# Antibody substitutions against a Ner DNA-binding protein

The target is a Ner winged helix-turn-helix DNA-binding domain-containing protein from Gammaproteobacteria.

Target sequence (residues cited without a prefix): MMQQDWQSADIIAALKKRGTLLTAVSRNAGLASSTLTNALNRRWPKGERLIAEALGIAPEQIWPSRYR

Starting antibody Fv (H: for heavy, L: for light, each chain numbered sequentially): VH: QVQLVQSGAEVKKPGASVKVSCKASGYTFTSYAIHWVRQAPGQGLEWMGTIRPNNGKANYAQKFQGRVSMTRDTSTSTVYMELSSLRYEDTAVYYCARLGGSDYDENGLETTRVRDYWGQGTLVTVSS VL: QSVLTQPASVSGSPGQSITISCTGTSSDFDEGDPVSWYQQHPGKAPKLMIYEVSKRASGVSSRFSGSKSGNTASLTISGLQAEDEADYYCFSFLDGFTFVFGGGTKLTVL

Structure prediction before any mutation:
């Protein structure tokens, strides 16, 4: 059985548990507040790595379907 | 009103260091990275690095790695860029900027519109 | 040299449309990567025109539009006006959480 991609809600909740928000991760990296949301909606390896860094896990674990 | 106010112009000799300050006001200082961008006379824009005021971490363009240090002081809402081992080609206007952040309406309320805010620029001249 | 290549200059007449390109390699400037466009008049700080490929910044005329296909981003200015004469820079996010400006394009309005 293939691992499923995390749902956007699960990514947002995980960031919240670590005391941050997707928009905050974006702004603090020097991007516009809304920019990192694009990684939730479509493949964007650099944005995926930034979210993954904030969560402390590999991007392949969040989006297995994007890294096949 | 968002403002980024930089320290004044500097004249330095080759081999010296310069430290430019950028004081932020009108927004939550720790919520946005500050970019440093320079422009030599008659040349294009050159990105130097970012500083994350929330944790003090910085990322630098490879060209400046080893010569640049970016820091912040949250108590004064100020970021600093220090460039060492100055050369003649480091003569430029140095800008701090808050890129990609929210704009504000006529009542001072945050909007969903995006607008960058730039410091006034600091001329650094490297001369013997 | 910048990893983002722009033409050194472009020109157009009032009322015409012009396009400024910004091209990188797939490793540095992939289809999913964001791009911003900055306008700079002589003696002034740059002004953000377009972010996230195609979104206009606050107060920017609808004459300015952005797009991206493959490794090439484009800024299009329609209804060209004298005040559009300026330098234009593309700007994007790189690996290692760094950024880069393109080399810049001087737009002349004849």
């Amino acid at each position: 059985m293939m691992q499923q991609d995390w749902q956007s809600a699960d990514i947002i909740a995980a960031l919240k548990k670590r005391g941050t928000l997707l928009t905050a991760v974006s702004r603090n990296a020097g991007l516009a507040s809304s920019t990192l949301t694009n990684a939730l909606n479509r493949r964007w390896p650099k944005g995926e790595r930034l979210i993954a860094e904030a969560l402390g896990i590999a991007p392949e674990q969040i989006w297995p379907s994007r890294y096949r | 009103q968002v403002q980024l106010v930089q320290s004044g112009a500097e004249v330095k000799k080759p081999g010296a260091s310069v430290k430019v300050s950028c004081k932020a006001s009108g927004y939550t200082f720790t919520s946005y990275a500050i970019h440093w961008v320079r422009q030599a006379p008659g040349q294009g824009l050159e990105w130097m690095g970012t500083i994350r005021p929330n944790n003090g971490k910085a990322n630098y363009a490879q060209k400046f790695q080893g010569r640049v240090s970016m820091t912040r002081d949250t108590s004064t809402s100020t970021v600093y860029m220090e460039l060492s081992s100055l050369r003649y080609e480091d003569t430029a206007v140095y800008y701090c900027a808050r890129l990609g952040g929210s704009d504000y309406d006529e009542n001072g309320l945050e909007t969903t519109r995006v607008r960058d805010y730039w410091g006034q620029g600091t001329l650094v001249t490297v001369s013997s | 040299q910048s990893v983002l290549t722009q033409p050194a200059s472009v020109s157009g007449s009032p009322g015409q449309s012009i396009t400024i390109s910004c091209t990188g390699t797939s490793s540095d400037f992939d289809e999913g990567d964001p791009v911003s466009w900055y306008q700079q008049h002589p003696g002034k700080a740059p002004k953000l025109m377009i972010y996230e490929v195609s979104k206009r910044a606050s107060g920017v005329s609808s004459r300015f539009s952005g797009s991206k296909s493959g490794n090439t981003a484009s800024l299009t200015i329609s209804g060209l006006q004298a005040e559009d004469e300026a330098d234009y820079y593309c700007f994007s996010f790189l690996d290692g959480f760094t950024f880069v400006f393109g080399g810049g394009t001087k737009l002349t309005v004849l």

All structures and outcomes here are computed predictions, untested by experiment.

## Trial 1

Do H:T30->V, L:P34->G and L:F93->M together bring a gain in affinity?

Prediction: No, affinity falls sharply. In CDR-L1, glycine gives up proline's packing on T35 and W44. In CDR-L3, methionine keeps L31 and K46 but trades W44 for L50. H:V30, like threonine, only grazes N28. Poorer packing around W44 is a plausible cause.

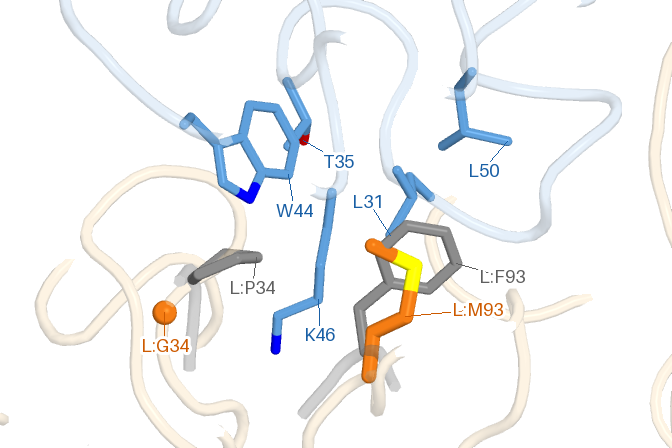
L:F93->M and L:P34->G near L31, T35, W44, K46 and L50, with old side chains gray, new ones orange and target residues blue. Throughout, dashed lines are the polar contacts of just the one model drawn; a bond that most other predictions lack is treated as absent in the text.

## Trial 2

Are H:G100->S, L:F93->E and L:F99->Y likely to reinforce the interaction?

Prediction: No, it is likely to be badly undermined. The variant has no reliably modelled position on the target, so its contacts are unknown. Both CDR-L3 phenylalanines lay against L31, where a charge or hydroxyl may be unwelcome. H:G100, in CDR-H3, made little contact.

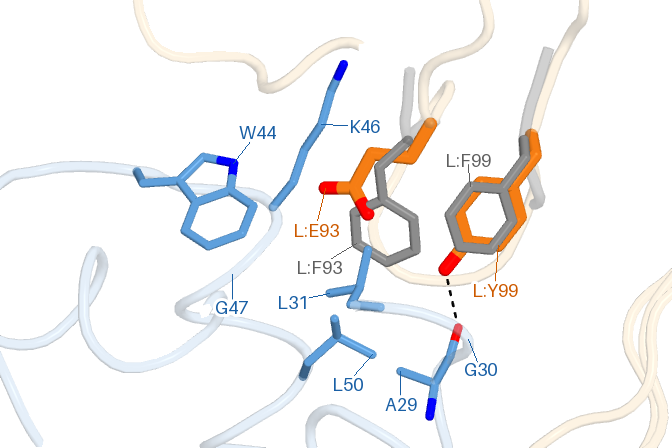
L:F93->E and L:F99->Y, shown with G30, L31, W44 and K46.

## Trial 3

Does pairing H:Y32->V with H:G100->D help or hurt?

Prediction: Neither. Valine largely gives up the CDR-H1 tyrosine's packing on R27, and aspartate, like glycine, only brushes L31 and A32. The tyrosine ring seems dispensable, unless the substitutions offset each other. The starting design remains the running best.

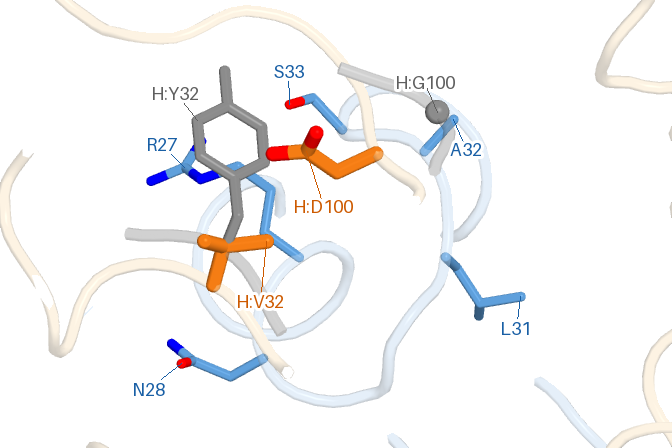
H:G100->D and H:Y32->V beside R27, N28, L31, A32 and S33.

## Trial 4

Is the variant with H:Y32->N, L:D33->S and L:F99->H affinity-enhancing, affinity-reducing or neutral?

Prediction: Strongly affinity-reducing. In CDR-L1, serine loses aspartate's salt bridge to K46 and hydrogen bond to W44. Histidine hydrogen-bonds to the A29 backbone but leaves L31, while H:N32 still rests on R27. The light-chain losses are the likelier explanation.

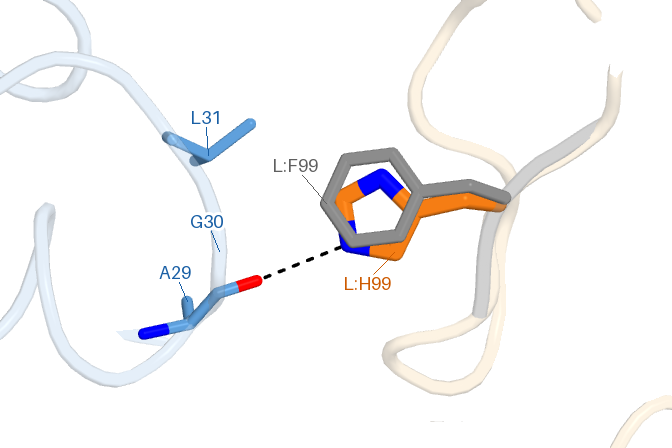
L:F99->H next to A29, G30 and L31.

## Trial 5

Would you expect L:F29->G and L:Y51->D to help the binder engage the target?

Prediction: No, they should greatly hinder engagement. The framework tyrosine covered A32, which the short, charged aspartate scarcely reaches. L:F29 had little target contact but may support CDR-L1, since neighboring L:D28 loses its backbone hydrogen bond to K46.

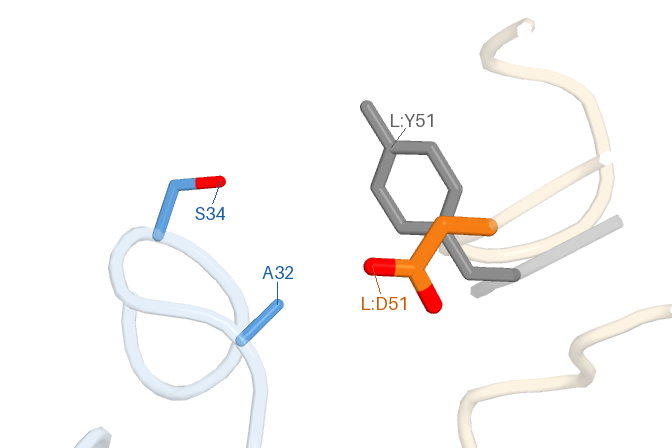
L:Y51->D near A32 and S34.

## Trial 6

My colleague thinks the variant with H:Y32->V, L:F93->Y and L:F97->V binds more poorly than the running best. Is that true?

Prediction: Yes, it is expected to bind more weakly. L:Y93 keeps L31 and K46 but loses W44. L:V97 touches A29, abandoning the helix residues R49, L50 and E53. H:V32 was tolerated in trial 3, which points toward the CDR-L3 substitutions.

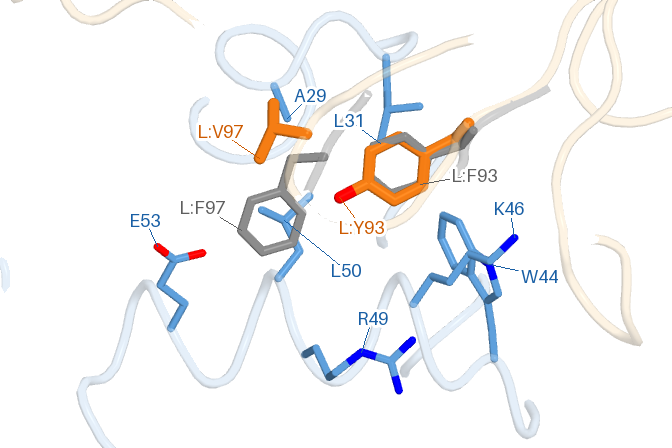
L:F93->Y and L:F97->V among A29, L31, W44, K46, R49, L50 and E53.

## Trial 7

Do L:D33->V, L:F97->Y and L:F99->S yield a gain in affinity?

Prediction: No, affinity drops steeply, and no dependable arrangement of the complex emerges. Valine cannot form aspartate's salt bridge to K46, serine offers little surface for G30 and L31, and tyrosine adds a hydroxyl to the ring beside L50. Any of these could contribute.

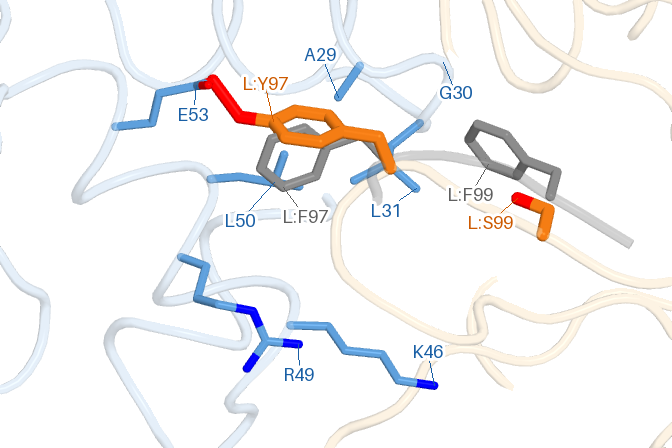
L:F97->Y and L:F99->S, shown with G30, L31, R49, L50 and E53.

## Trial 8

Is the interaction likely to be reinforced by L:G32->K, L:E52->D and L:D95->E?

Prediction: Yes, likely reinforced. In CDR-L3, the longer L:E95 keeps the R49 salt bridge and also packs on K46. L:K32 lies against R42 and W44, despite sharing the arginine's charge. In CDR-L2, L:D52 still touches T35 but loses the hydrogen bonds to S34 and T35. Added packing may outweigh these costs. This variant becomes the running best.

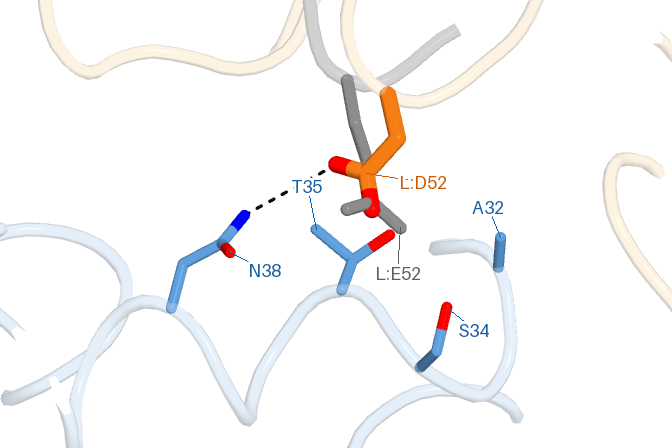
L:E52->D beside A32, S34, T35 and N38.

## Trial 9

Does combining H:S31->Q, H:N54->S and L:F97->K help or hurt?

Prediction: Neither. Lysine keeps contact with L50 and forms a salt bridge to E53, while H:R52 and H:K57 lose theirs, possibly an even exchange. H:Q31 retains the hydrogen bond to R27, which uses the binder's backbone, and H:S54 loosens contact with N28. None is kept.

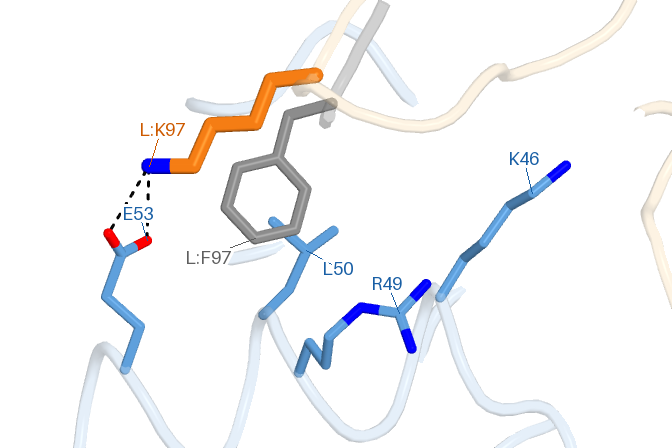
L:F97->K near K46, R49, L50 and E53.

## Trial 10

How would you classify the variant with L:K32->G and L:D52->E: affinity-enhancing, affinity-reducing or neutral?

Prediction: Neutral. Glutamate recovers the hydrogen bonds to S34 and T35, while glycine removes both the packing and the like-charge encounter at R42. Only L:E95 now differs from the start, suggesting that it can sustain the gain of trial 8. The running best is unchanged.

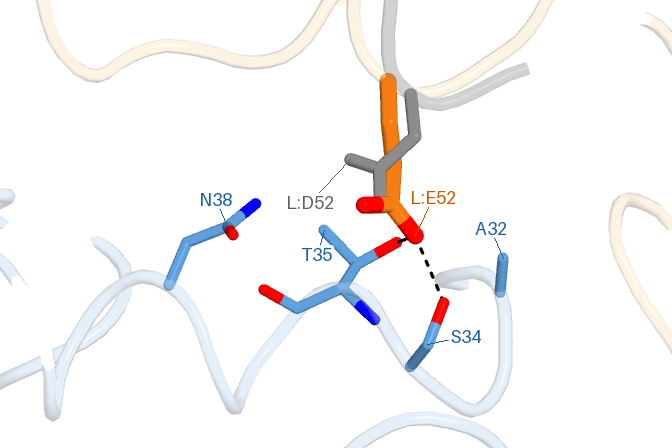
L:D52->E beside A32, S34, T35 and N38.

## Trial 11

Should L:D33->S and L:F97->L help the binder engage the target?

Prediction: No, they should hinder engagement severely. Serine hydrogen-bonds to K46 but lacks the salt bridge and the bond to W44. Leucine reaches L50 without covering R49 or E53. Smaller polar and hydrophobic stand-ins apparently do not suffice together.

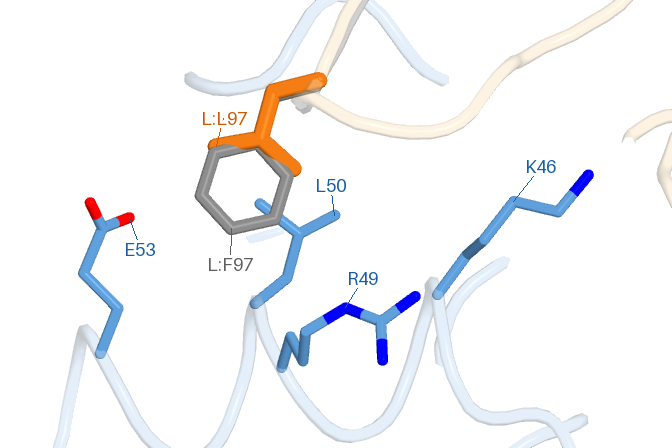
L:F97->L near K46, R49, L50 and E53.

## Trial 12

A colleague suspects that the variant with L:K32->G, L:P34->L and L:E95->D binds more poorly than the running best. Do you agree?

Prediction: No, it is expected to bind more strongly. Leucine packs on N38 and W44, where proline touched T35 and W44. L:G32 replaces the like-charge contact with a backbone hydrogen bond to R42, and L:D30 gains a salt bridge to R43. L:D95 keeps R49, though L:F93 loses W44.

The other two substitutions restore starting residues, so leucine filling space beside W44 is a plausible, though not isolated, cause. This variant becomes the running best.

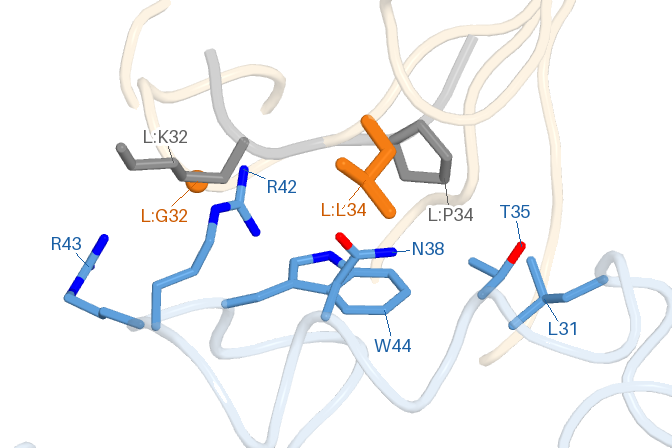
L:P34->L and L:K32->G among T35, N38, R42, R43 and W44.

## Trial 13

Are H:V114->P, L:D33->W and L:F97->S a gain-of-affinity combination?

Prediction: No, affinity is greatly reduced. In CDR-H3, proline loosens valine's packing on A32. Tryptophan forfeits the K46 salt bridge and only skims W44, and serine hardly reaches L50. New packing by H:Y104 on R27 apparently cannot compensate.

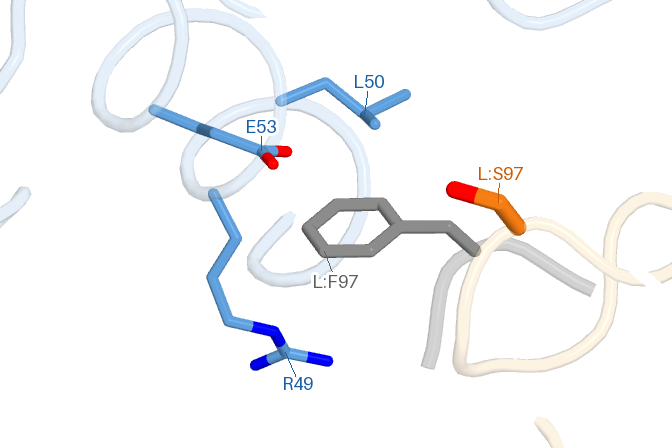
L:F97->S facing R49, L50 and E53.

## Trial 14

Are H:G100->L and L:D28->N likely to reinforce the interaction?

Prediction: Yes, likely reinforced. Leucine packs on L31 and A32, a nonpolar patch that glycine, and aspartate in trial 3, only grazed. L:N28 loses the backbone hydrogen bond to K46, while H:R52 exchanges its bond to N28 for a salt bridge to E53. Hydrophobic packing probably contributes, though neither substitution is tried alone. Both enter the running best.

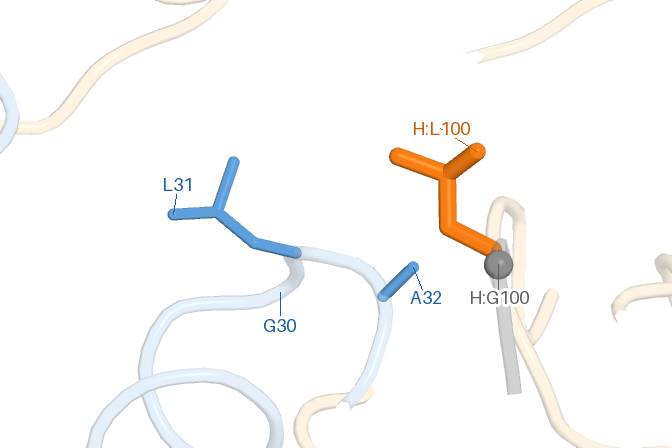
H:G100->L against G30, L31 and A32.

## Trial 15

Does the combination of H:R52->Y, H:S102->L and L:N28->D help or hurt?

Prediction: It hurts a great deal. In CDR-H2, tyrosine contacts N28 and A29 but cannot form arginine's salt bridge to E53. Nearby, H:Y32 and H:A33 lose their hold on R27, suggesting that the ring disturbs CDR-H1. H:L102 makes little contact, and L:D28 regains its backbone bond to K46.

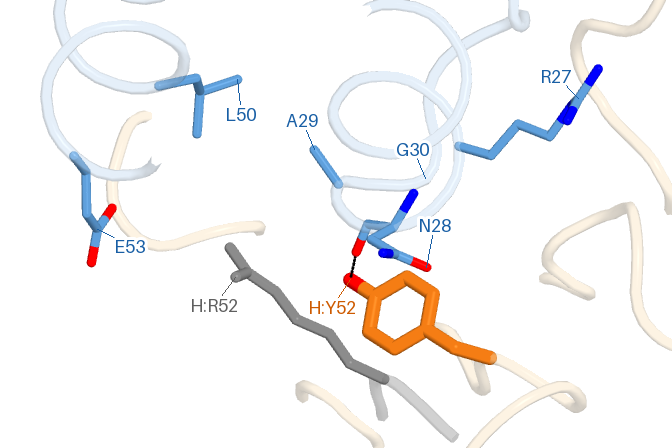
H:R52->Y near R27, N28, A29, G30 and E53.

## What the predictions favor

The best design comes from trial 14. It carries H:G100->L, L:D28->N, L:P34->L and L:E52->D, and is predicted to bind far better than the start, with a confidently modelled interface.

Final sequence: VH: QVQLVQSGAEVKKPGASVKVSCKASGYTFTSYAIHWVRQAPGQGLEWMGTIRPNNGKANYAQKFQGRVSMTRDTSTSTVYMELSSLRYEDTAVYYCARLLGSDYDENGLETTRVRDYWGQGTLVTVSS VL: QSVLTQPASVSGSPGQSITISCTGTSSNFDEGDLVSWYQQHPGKAPKLMIYDVSKRASGVSSRFSGSKSGNTASLTISGLQAEDEADYYCFSFLDGFTFVFGGGTKLTVL

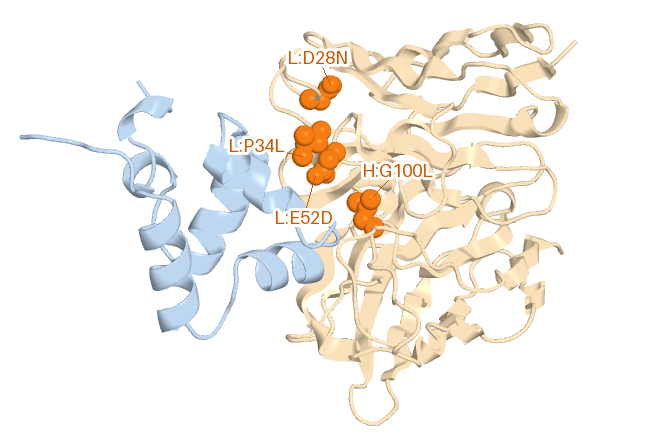
The final complex, with the target pale blue, the binder pale orange and side chains that differ from the start as orange spheres.

Because substitutions always come in groups, preferences at single positions are inferences. The predictions favor nonpolar cover over G30, L31 and A32, supplied by H:L100, H:V114, L:Y51, L:F93 and L:F99, with L:L34 against N38 and W44. L:F97 covers R49, L50 and E53, although lysine appears tolerated there.

The target's basic residues suit acidic partners: L:D30 for R43, L:D33 for K46, and aspartate or glutamate at L:95 for R49. H:R52 complements E53, either acid fits at L:52 beside T35, and the backbones of H:S31 and H:A33 hold R27.

The models argue against replacing L:D33, L:F93 or L:F99, since every variant doing so fares worse. They also disfavor combinations that shrink L:34 or L:51, put a smaller uncharged side chain at L:97, or place tyrosine at H:52.